Researcher: The target is 2,3,4,5-tetrahydropyridine-2,6-dicarboxylate N-acetyltransferase.

Target sequence: MMLSFSGKMPRDEGAVFVAANATVLGDVTLGRGVNIWYGAVLRADEGALILGENSNVQDNAVLHCDPGGQVVLGKNVTVGHSALVHGCTVGDNSLIGMHATILNHAVVGKNCIIGAGALVPEGMVIPDNSVAVGVPARVIKTIRDDQLAHNIENAKAYVEMGRQHAALGSHAEK

Starting antibody Fv, numbered sequentially along each chain: VH: EVQLLESGGGLVQPGGSLRLSCAASGFKFHLSIMSWVRQAPGKGLEWVSAIGAVSGKAYYADSVKGRFTISRDNSKNTLYLQMNSLRAEDTAVYYCAKTGFLHDELDFWGQGTLVTVSS VL: DIQMTQSPSSLSASVGDRVTITCRASQSIDEHLNWYQQKPGKAPKLLIYAATNLQSGVPSRFSGSGSGTDFTLTISSLQPEDFATYYCQQDLEFPYTFGQGTKVEIK

A model of the two together, with the target as the first chain:
Amino acid sequence: MMLSFSGKMPRDEGAVFVAANATVLGDVTLGRGVNIWYGAVLRADEGALILGENSNVQDNAVLHCDPGGQVVLGKNVTVGHSALVHGCTVGDNSLIGMHATILNHAVVGKNCIIGAGALVPEGMVIPDNSVAVGVPARVIKTIRDDQLAHNIENAKAYVEMGRQHAALGSHAEK
Amino acid sequence: EVQLLESGGGLVQPGGSLRLSCAASGFKFHLSIMSWVRQAPGKGLEWVSAIGAVSGKAYYADSVKGRFTISRDNSKNTLYLQMNSLRAEDTAVYYCAKTGFLHDELDFWGQGTLVTVSS
Amino acid sequence: DIQMTQSPSSLSASVGDRVTITCRASQSIDEHLNWYQQKPGKAPKLLIYAATNLQSGVPSRFSGSGSGTDFTLTISSLQPEDFATYYCQQDLEFPYTFGQGTKVEIK
């Protein structure tokens, strides 16, 4: 559901899929290839949400920010099932694990993995090419080349799956 | 379900050669680091070799360096170990194992194949 | 190379006993420590990864603790099926190295 708020409407710059039961509200920019999955909530009522090319926001994930803040996702970013991404930046090719929480002013660099269930505290900087896990999150290793390949392949797979799920919606409109 | 199945073991004379294979299924083989681990009769576990998924970079224990070559064929989901210049101390059960995604644990192992180096 | 030393080399215990096995690394490996169980004639099976995480399908009587250089595997109430040899292993860097093993025998 695409919703206007305070005179601002989500901008669709080429998203391939937005689930009918997802909420996308206010100052949201959806880059080319973006796919938004079932039950996801992108609520830009107090700031901006910017999603880079081919990024995916999976089932029941939440993007929000405080007044005047923003969420910025780079290219090929995965936001896993039920993750919470709040007021932060996530660099290109990074994967946010299922149920992970990224708090205000945190910076997740490029080519990172944030493990499932991890908590990245306010203002924490995860350097490029990091694998971070735990509550609170801690960098445990530099990303391996197979892990980075997995992140990129996963983002591509979600774009293709998004196109398939979008075709289901076309059927249902009749 | 992850499955790893080793083959190619047998009896060989010192100085001989064998090639082991490990058929993989149930996971994205082309994105997984693979290892060989061996166990001499009545002894503990010894890591032998690993090969990267994307780079194809190979790593070896000092005890086998220069004699063993690890390789993979991603189109056949198969891991290989070419063993040359075999010695009696290479007698062992050889296991293939995959590395877990997030951490580097050997999370799944095959049943092993026995290599016996004897006159 | 990082050397892993297990203690004891073997032990005997009764069903229901609490069993502890220790593993010491020659240098800090943070939490990069795994535990494996191997029954006679079988492949090793992962029990614990990253020092404290229980692998899926492993009974909750198994637990791991420690970080840095000193690690412990605990079996809270030993069962007849826990007769096996247990290995610790570091995965911080190649070459991966194993402890020499601890054989657990049921009285």

Modeller: Every structure and effect on binding here is a computational call, not a measurement.

Researcher: With H: and L: marking the antibody's chains and target residues left bare, does L:E31K strengthen predicted binding?

Modeller: No, predicted binding gets far weaker. L:E31, in CDR-L1, forms a salt bridge with R138 on a target strand, and the lysine variant has no reliable pose. Reversing the charge probably turns attraction into repulsion.

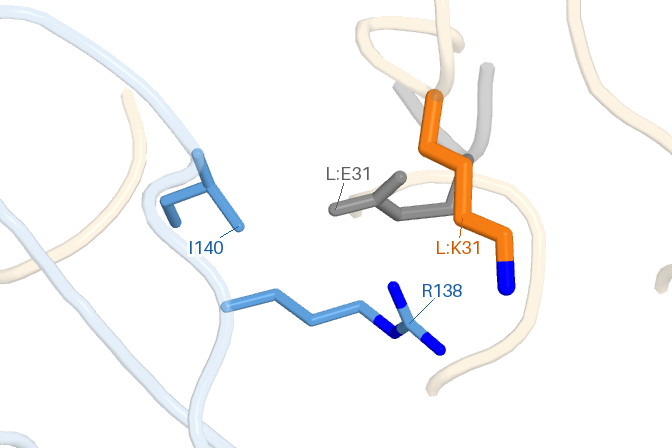
L:E31K near target R138 and I140, with the old side chain gray, the new one orange and target residues blue. In every panel, a dashed line is a polar contact in that particular model; the discussion ignores those that don't recur across predictions.

Researcher: How does the H:T99V variant compare with the baseline?

Modeller: It is predicted to bind much more weakly. H:T99, in CDR-H3, only grazes R144, and with valine the complex cannot be placed confidently. So small a contact doesn't explain the drop, though the lost hydroxyl might help shape the loop.

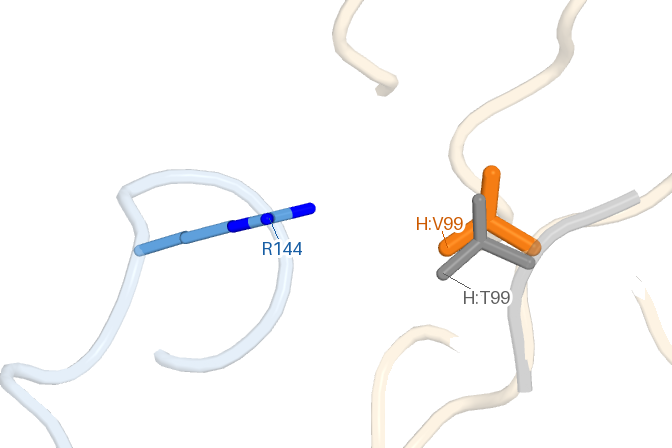
H:T99V beside target R144.

Researcher: Should I expect H:L102V to boost binding?

Modeller: Yes, a boost is likely, and this becomes the baseline. In CDR-H3, leucine rests against V133. Valine gives that up, but its backbone hydrogen-bonds to Q147, and neighbouring H:H103 now meets I140. The shorter side chain may let the loop settle better against the target.

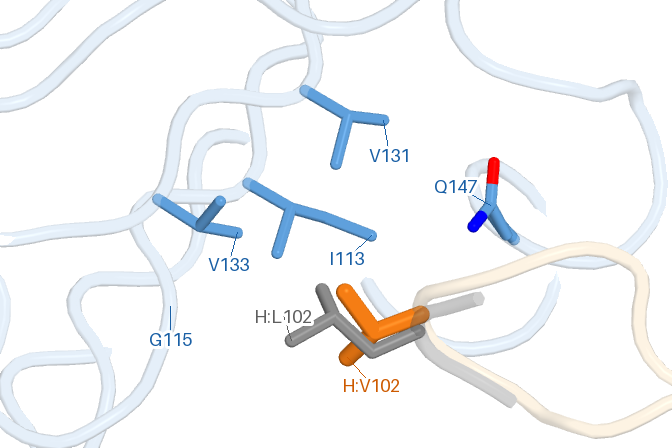
H:L102V among target I113, V131, V133 and Q147.

Researcher: What is the expected outcome of H:L31I?

Modeller: Binding is likely to be badly impaired. H:L31, in CDR-H1, lies against A149, H150 and E153 on the target helix, while isoleucine yields no dependable pose. The two are equal in size and similarly hydrophobic, so branching next to the backbone may be the problem.

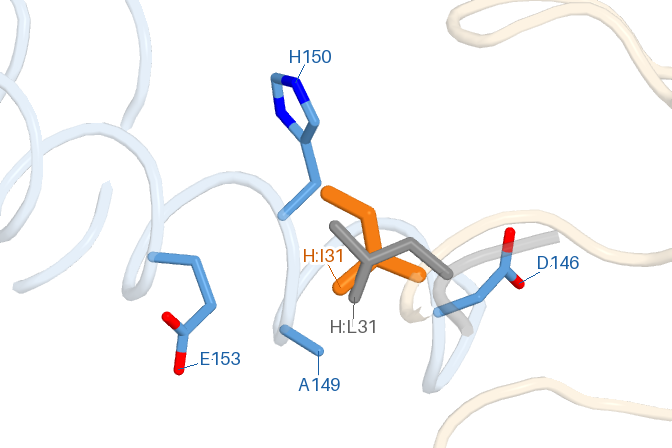
H:L31I facing target A149, H150 and E153.

Researcher: Rate H:L31V: helps, hurts or neutral?

Modeller: It hurts predicted binding severely. Leucine's three helix contacts again give way to an uncertain placement. Valine shares isoleucine's early branch and is shorter too, which suggests this spot needs leucine's shape as well as its greasiness.

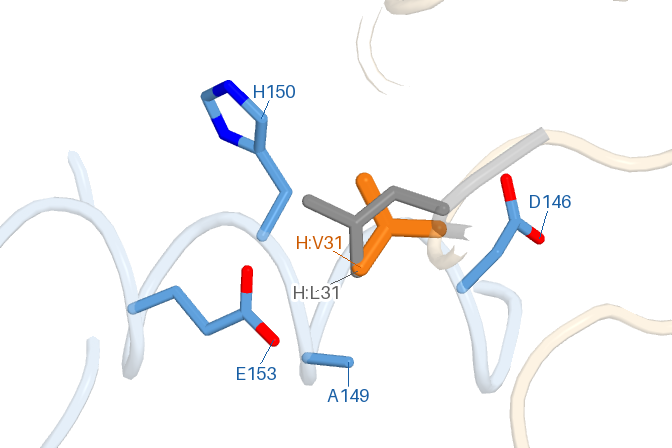
H:L31V facing target A149, H150 and E153.

Researcher: Does H:A53H strengthen binding?

Modeller: No, modelled binding is far weaker. The methyl of H:A53, in CDR-H2, sits against D146, and the histidine variant finds no convincing pose. A rigid ring may be too bulky this close to the helix.

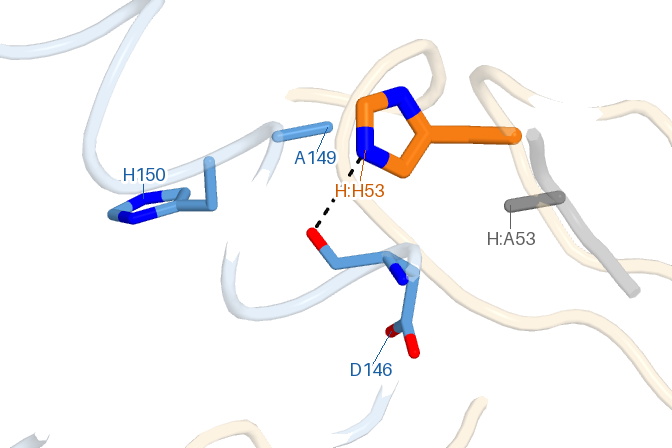
H:A53H near target D146, A149 and H150.

Researcher: Describe how H:V54S together with H:V102Y compares with the baseline.

Modeller: The pair is expected to bind much more weakly. H:V54 in CDR-H2 leans on D145, and H:V102 makes its backbone bond to Q147, but the variant has no trustworthy pose. Serine offers less packing surface and tyrosine could crowd CDR-H3. The trial cannot separate those effects.

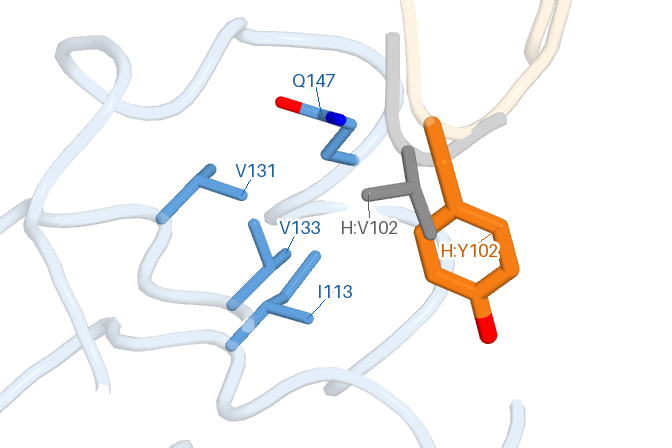
H:V102Y among target I113, V131, V133 and Q147.

Researcher: Should I expect a boost from H:I33K?

Modeller: No, expect a steep decline. H:I33, in CDR-H1, nestles against R144 and D146, whereas lysine leaves the binding arrangement unresolved. It could in principle pair with D146, but a charge so near R144 probably costs more than it gains.

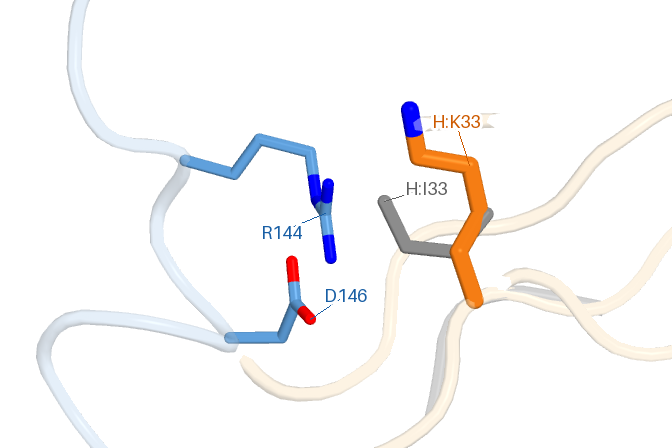
H:I33K near target R144 and D146, with the variant laid onto the earlier design's pose.

Researcher: Report the expected outcome of H:D104E.

Modeller: Likely impaired relative to the baseline. H:D104, in CDR-H3, makes salt bridges with K141 and R144 and also presses against K141. Glutamate keeps both bridges but loses that packing. Hydrogen bonds from H:S55 to D145 and from the H:G100 backbone to R144 also go, as does H:H103's contact with I140. The extra methylene seems to push the interface out of alignment.

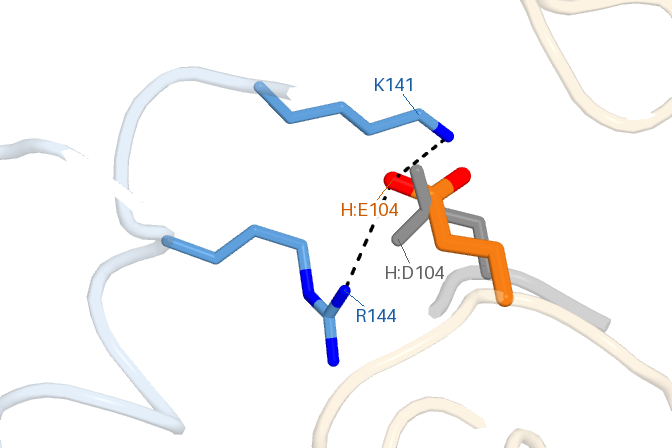
H:D104E with target K141 and R144.

Researcher: Do H:F101Y and H:D104E together help, hurt or make no difference?

Modeller: They hurt greatly in the prediction. H:F101, in CDR-H3, fits against I113, Q147 and H150 while its backbone bonds to R144 and Q147, and H:D104 holds its two salt bridges. The double variant has no reliable pose. Glutamate alone does less damage, so tyrosine's hydroxyl probably adds to the harm, at least in this combination.

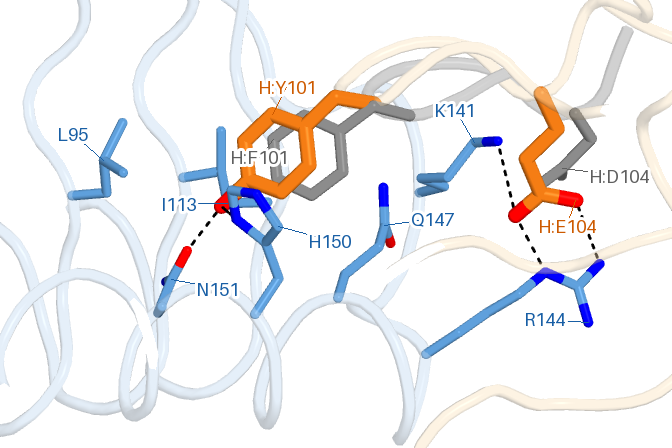
H:F101Y and H:D104E among target I113, K141, R144, Q147 and H150.

Researcher: Does H:V102I with H:D104P strengthen binding?

Modeller: No, predicted binding falls a long way. The baseline's bond to Q147 and bridges to K141 and R144 give way to an unsettled complex. Proline removes the charge and constrains the backbone, making it a plausible cause, but isoleucine's share is unknown.

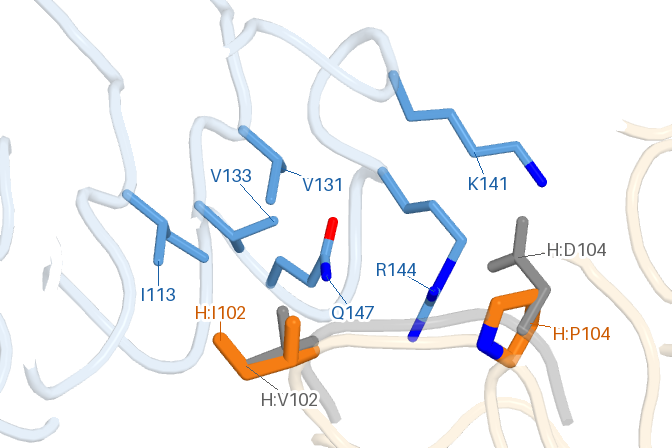
H:V102I and H:D104P near target V133, K141, R144 and Q147.

Researcher: How does the variant with H:G52N and H:H103Y compare?

Modeller: It is predicted to bind more tightly, and both swaps enter the baseline. H:G52, in CDR-H2, has no stable contact, while asparagine brushes D145. At H:103, tyrosine keeps histidine's I140 contact and backbone bond to R144, and also reaches V133, although H:D104 stops packing against K141. A larger aromatic ring plausibly suits those hydrophobic strand residues, but neither swap can be credited alone.

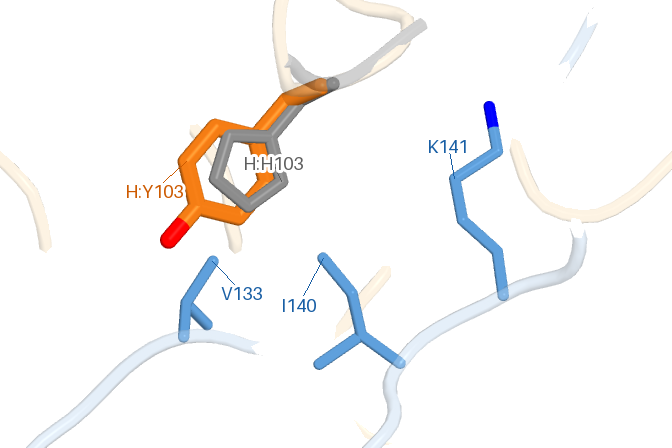
H:H103Y against target V133, I140 and K141.

Researcher: Should I expect H:F101G to boost binding?

Modeller: No, expect a large decline. Glycine keeps the backbone bonds to R144 and Q147 but loses all the ring's packing against I113, Q147 and H150, and H:Y103 leaves V133. CDR-H2 picks up contacts with D145 and D146, which apparently cannot make up for that. The phenyl ring looks like an anchor.

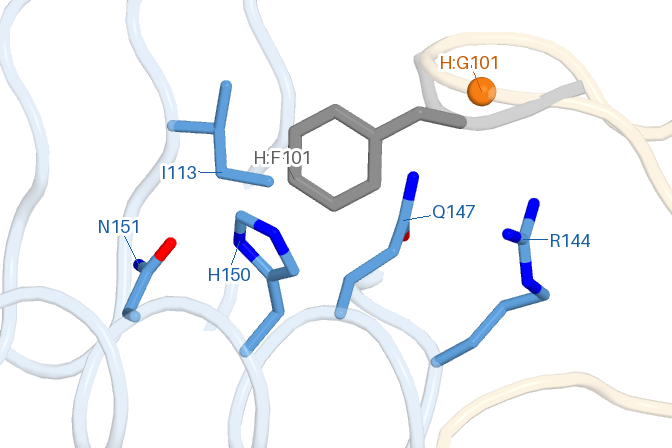
H:F101G among target I113, R144, Q147 and H150.

Researcher: What outcome is expected for H:I33L?

Modeller: Binding is likely improved, and this is the new baseline. Leucine touches R144 and D146 more lightly than isoleucine does. Meanwhile H:N52 settles against D145, the H:V54 backbone hydrogen-bonds to that same residue, and H:D104 regains its packing on K141. The benefit seems indirect: a side chain that stays nonpolar but changes shape may let its neighbours seat better.

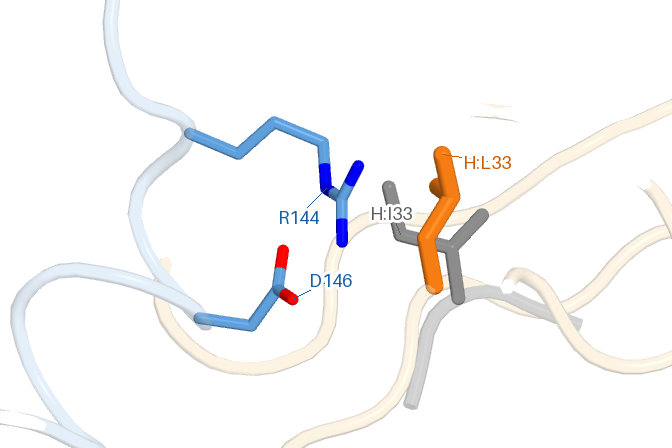
H:I33L beside target R144 and D146.

Researcher: How would you rate H:L31H with H:D104Y?

Modeller: The pair hurts modelled binding badly. Histidine keeps leucine's contacts with A149, H150 and E153 and adds a hydrogen bond to E153. Tyrosine lies against K141 and R144 but forms neither of aspartate's salt bridges. H:A53 gains contact with D146, and L:H32 and L:D91 with K141. Losing the charge pairing is the likelier explanation, though the two swaps are not separated.

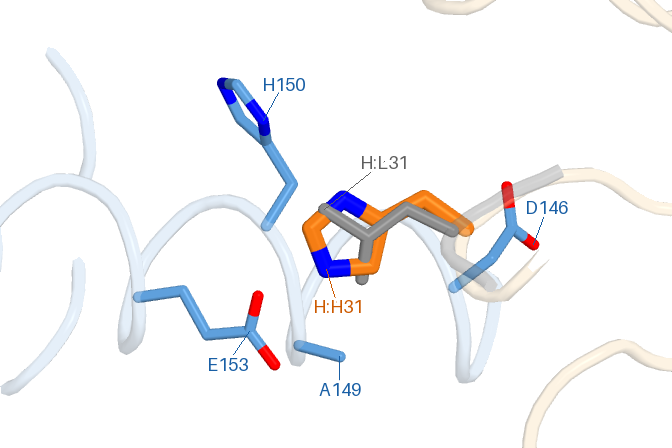
H:L31H facing target A149, H150 and E153.

Researcher: Does H:A53R strengthen binding?

Modeller: No, predicted binding gets weaker. Alanine here only skims D145 and D146. Arginine reaches A149 but forms no salt bridge with either aspartate. H:N52 shifts from D145 to D146, where it makes hydrogen bonds, and H:V54 loses both its packing and its backbone bond to D145. As with histidine, extra bulk seems to disturb how CDR-H2 sits.

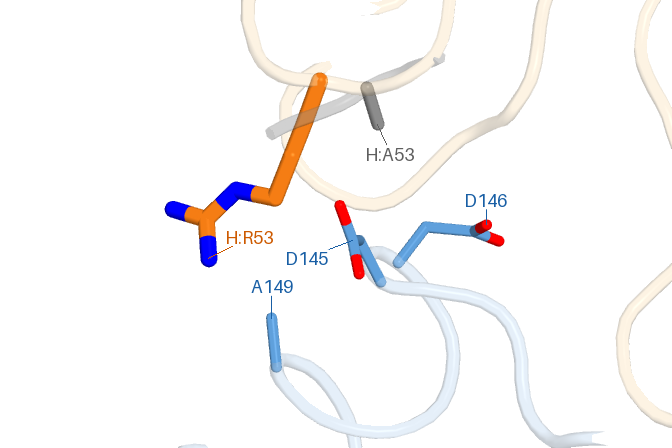
H:A53R near target D145, D146 and A149.

Researcher: Which design is best overall?

Modeller: The one carrying H:I33L, H:G52N, H:L102V and H:H103Y, with the light chain unchanged. It is predicted to bind far better than the start, with a confidently modelled interface.

Final sequence: VH: EVQLLESGGGLVQPGGSLRLSCAASGFKFHLSLMSWVRQAPGKGLEWVSAINAVSGKAYYADSVKGRFTISRDNSKNTLYLQMNSLRAEDTAVYYCAKTGFVYDELDFWGQGTLVTVSS VL: DIQMTQSPSSLSASVGDRVTITCRASQSIDEHLNWYQQKPGKAPKLLIYAATNLQSGVPSRFSGSGSGTDFTLTISSLQPEDFATYYCQQDLEFPYTFGQGTKVEIK

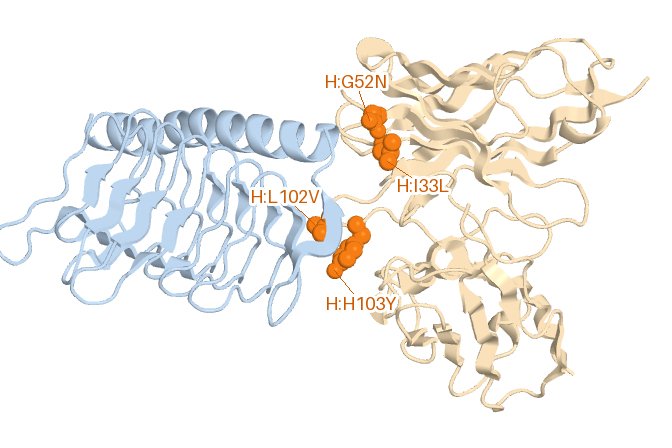
The whole final complex, with the target pale blue, the binder pale orange and side chains that differ from the start as orange spheres.

Researcher: What does this target want from a binder?

Modeller: The predictions favor a CDR-H3 that combines hydrophobic packing with backbone bonds to R144 and Q147. That means phenylalanine at H:101 against I113, Q147 and H150, a compact valine at H:102, and threonine kept at H:99. Tyrosine at H:103 covers V133 and I140, though its benefit is seen only alongside H:N52.

They also favor acids opposite the target's basic residues: a short aspartate at H:104 for K141 and R144, and glutamate at L:31 for R138. Along the helix, they prefer leucine at H:31 and H:33 and a small residue at H:53, with H:N52, H:V54 and H:S55 gathered around D145.

They argue against lysine near R138 or R144, isoleucine or valine at H:31, bulk at H:53, removing the H:101 ring, and lengthening or neutralising H:104. Even conservative swaps can be costly here, so judge each by what it does to its neighbours' contacts as well as its own.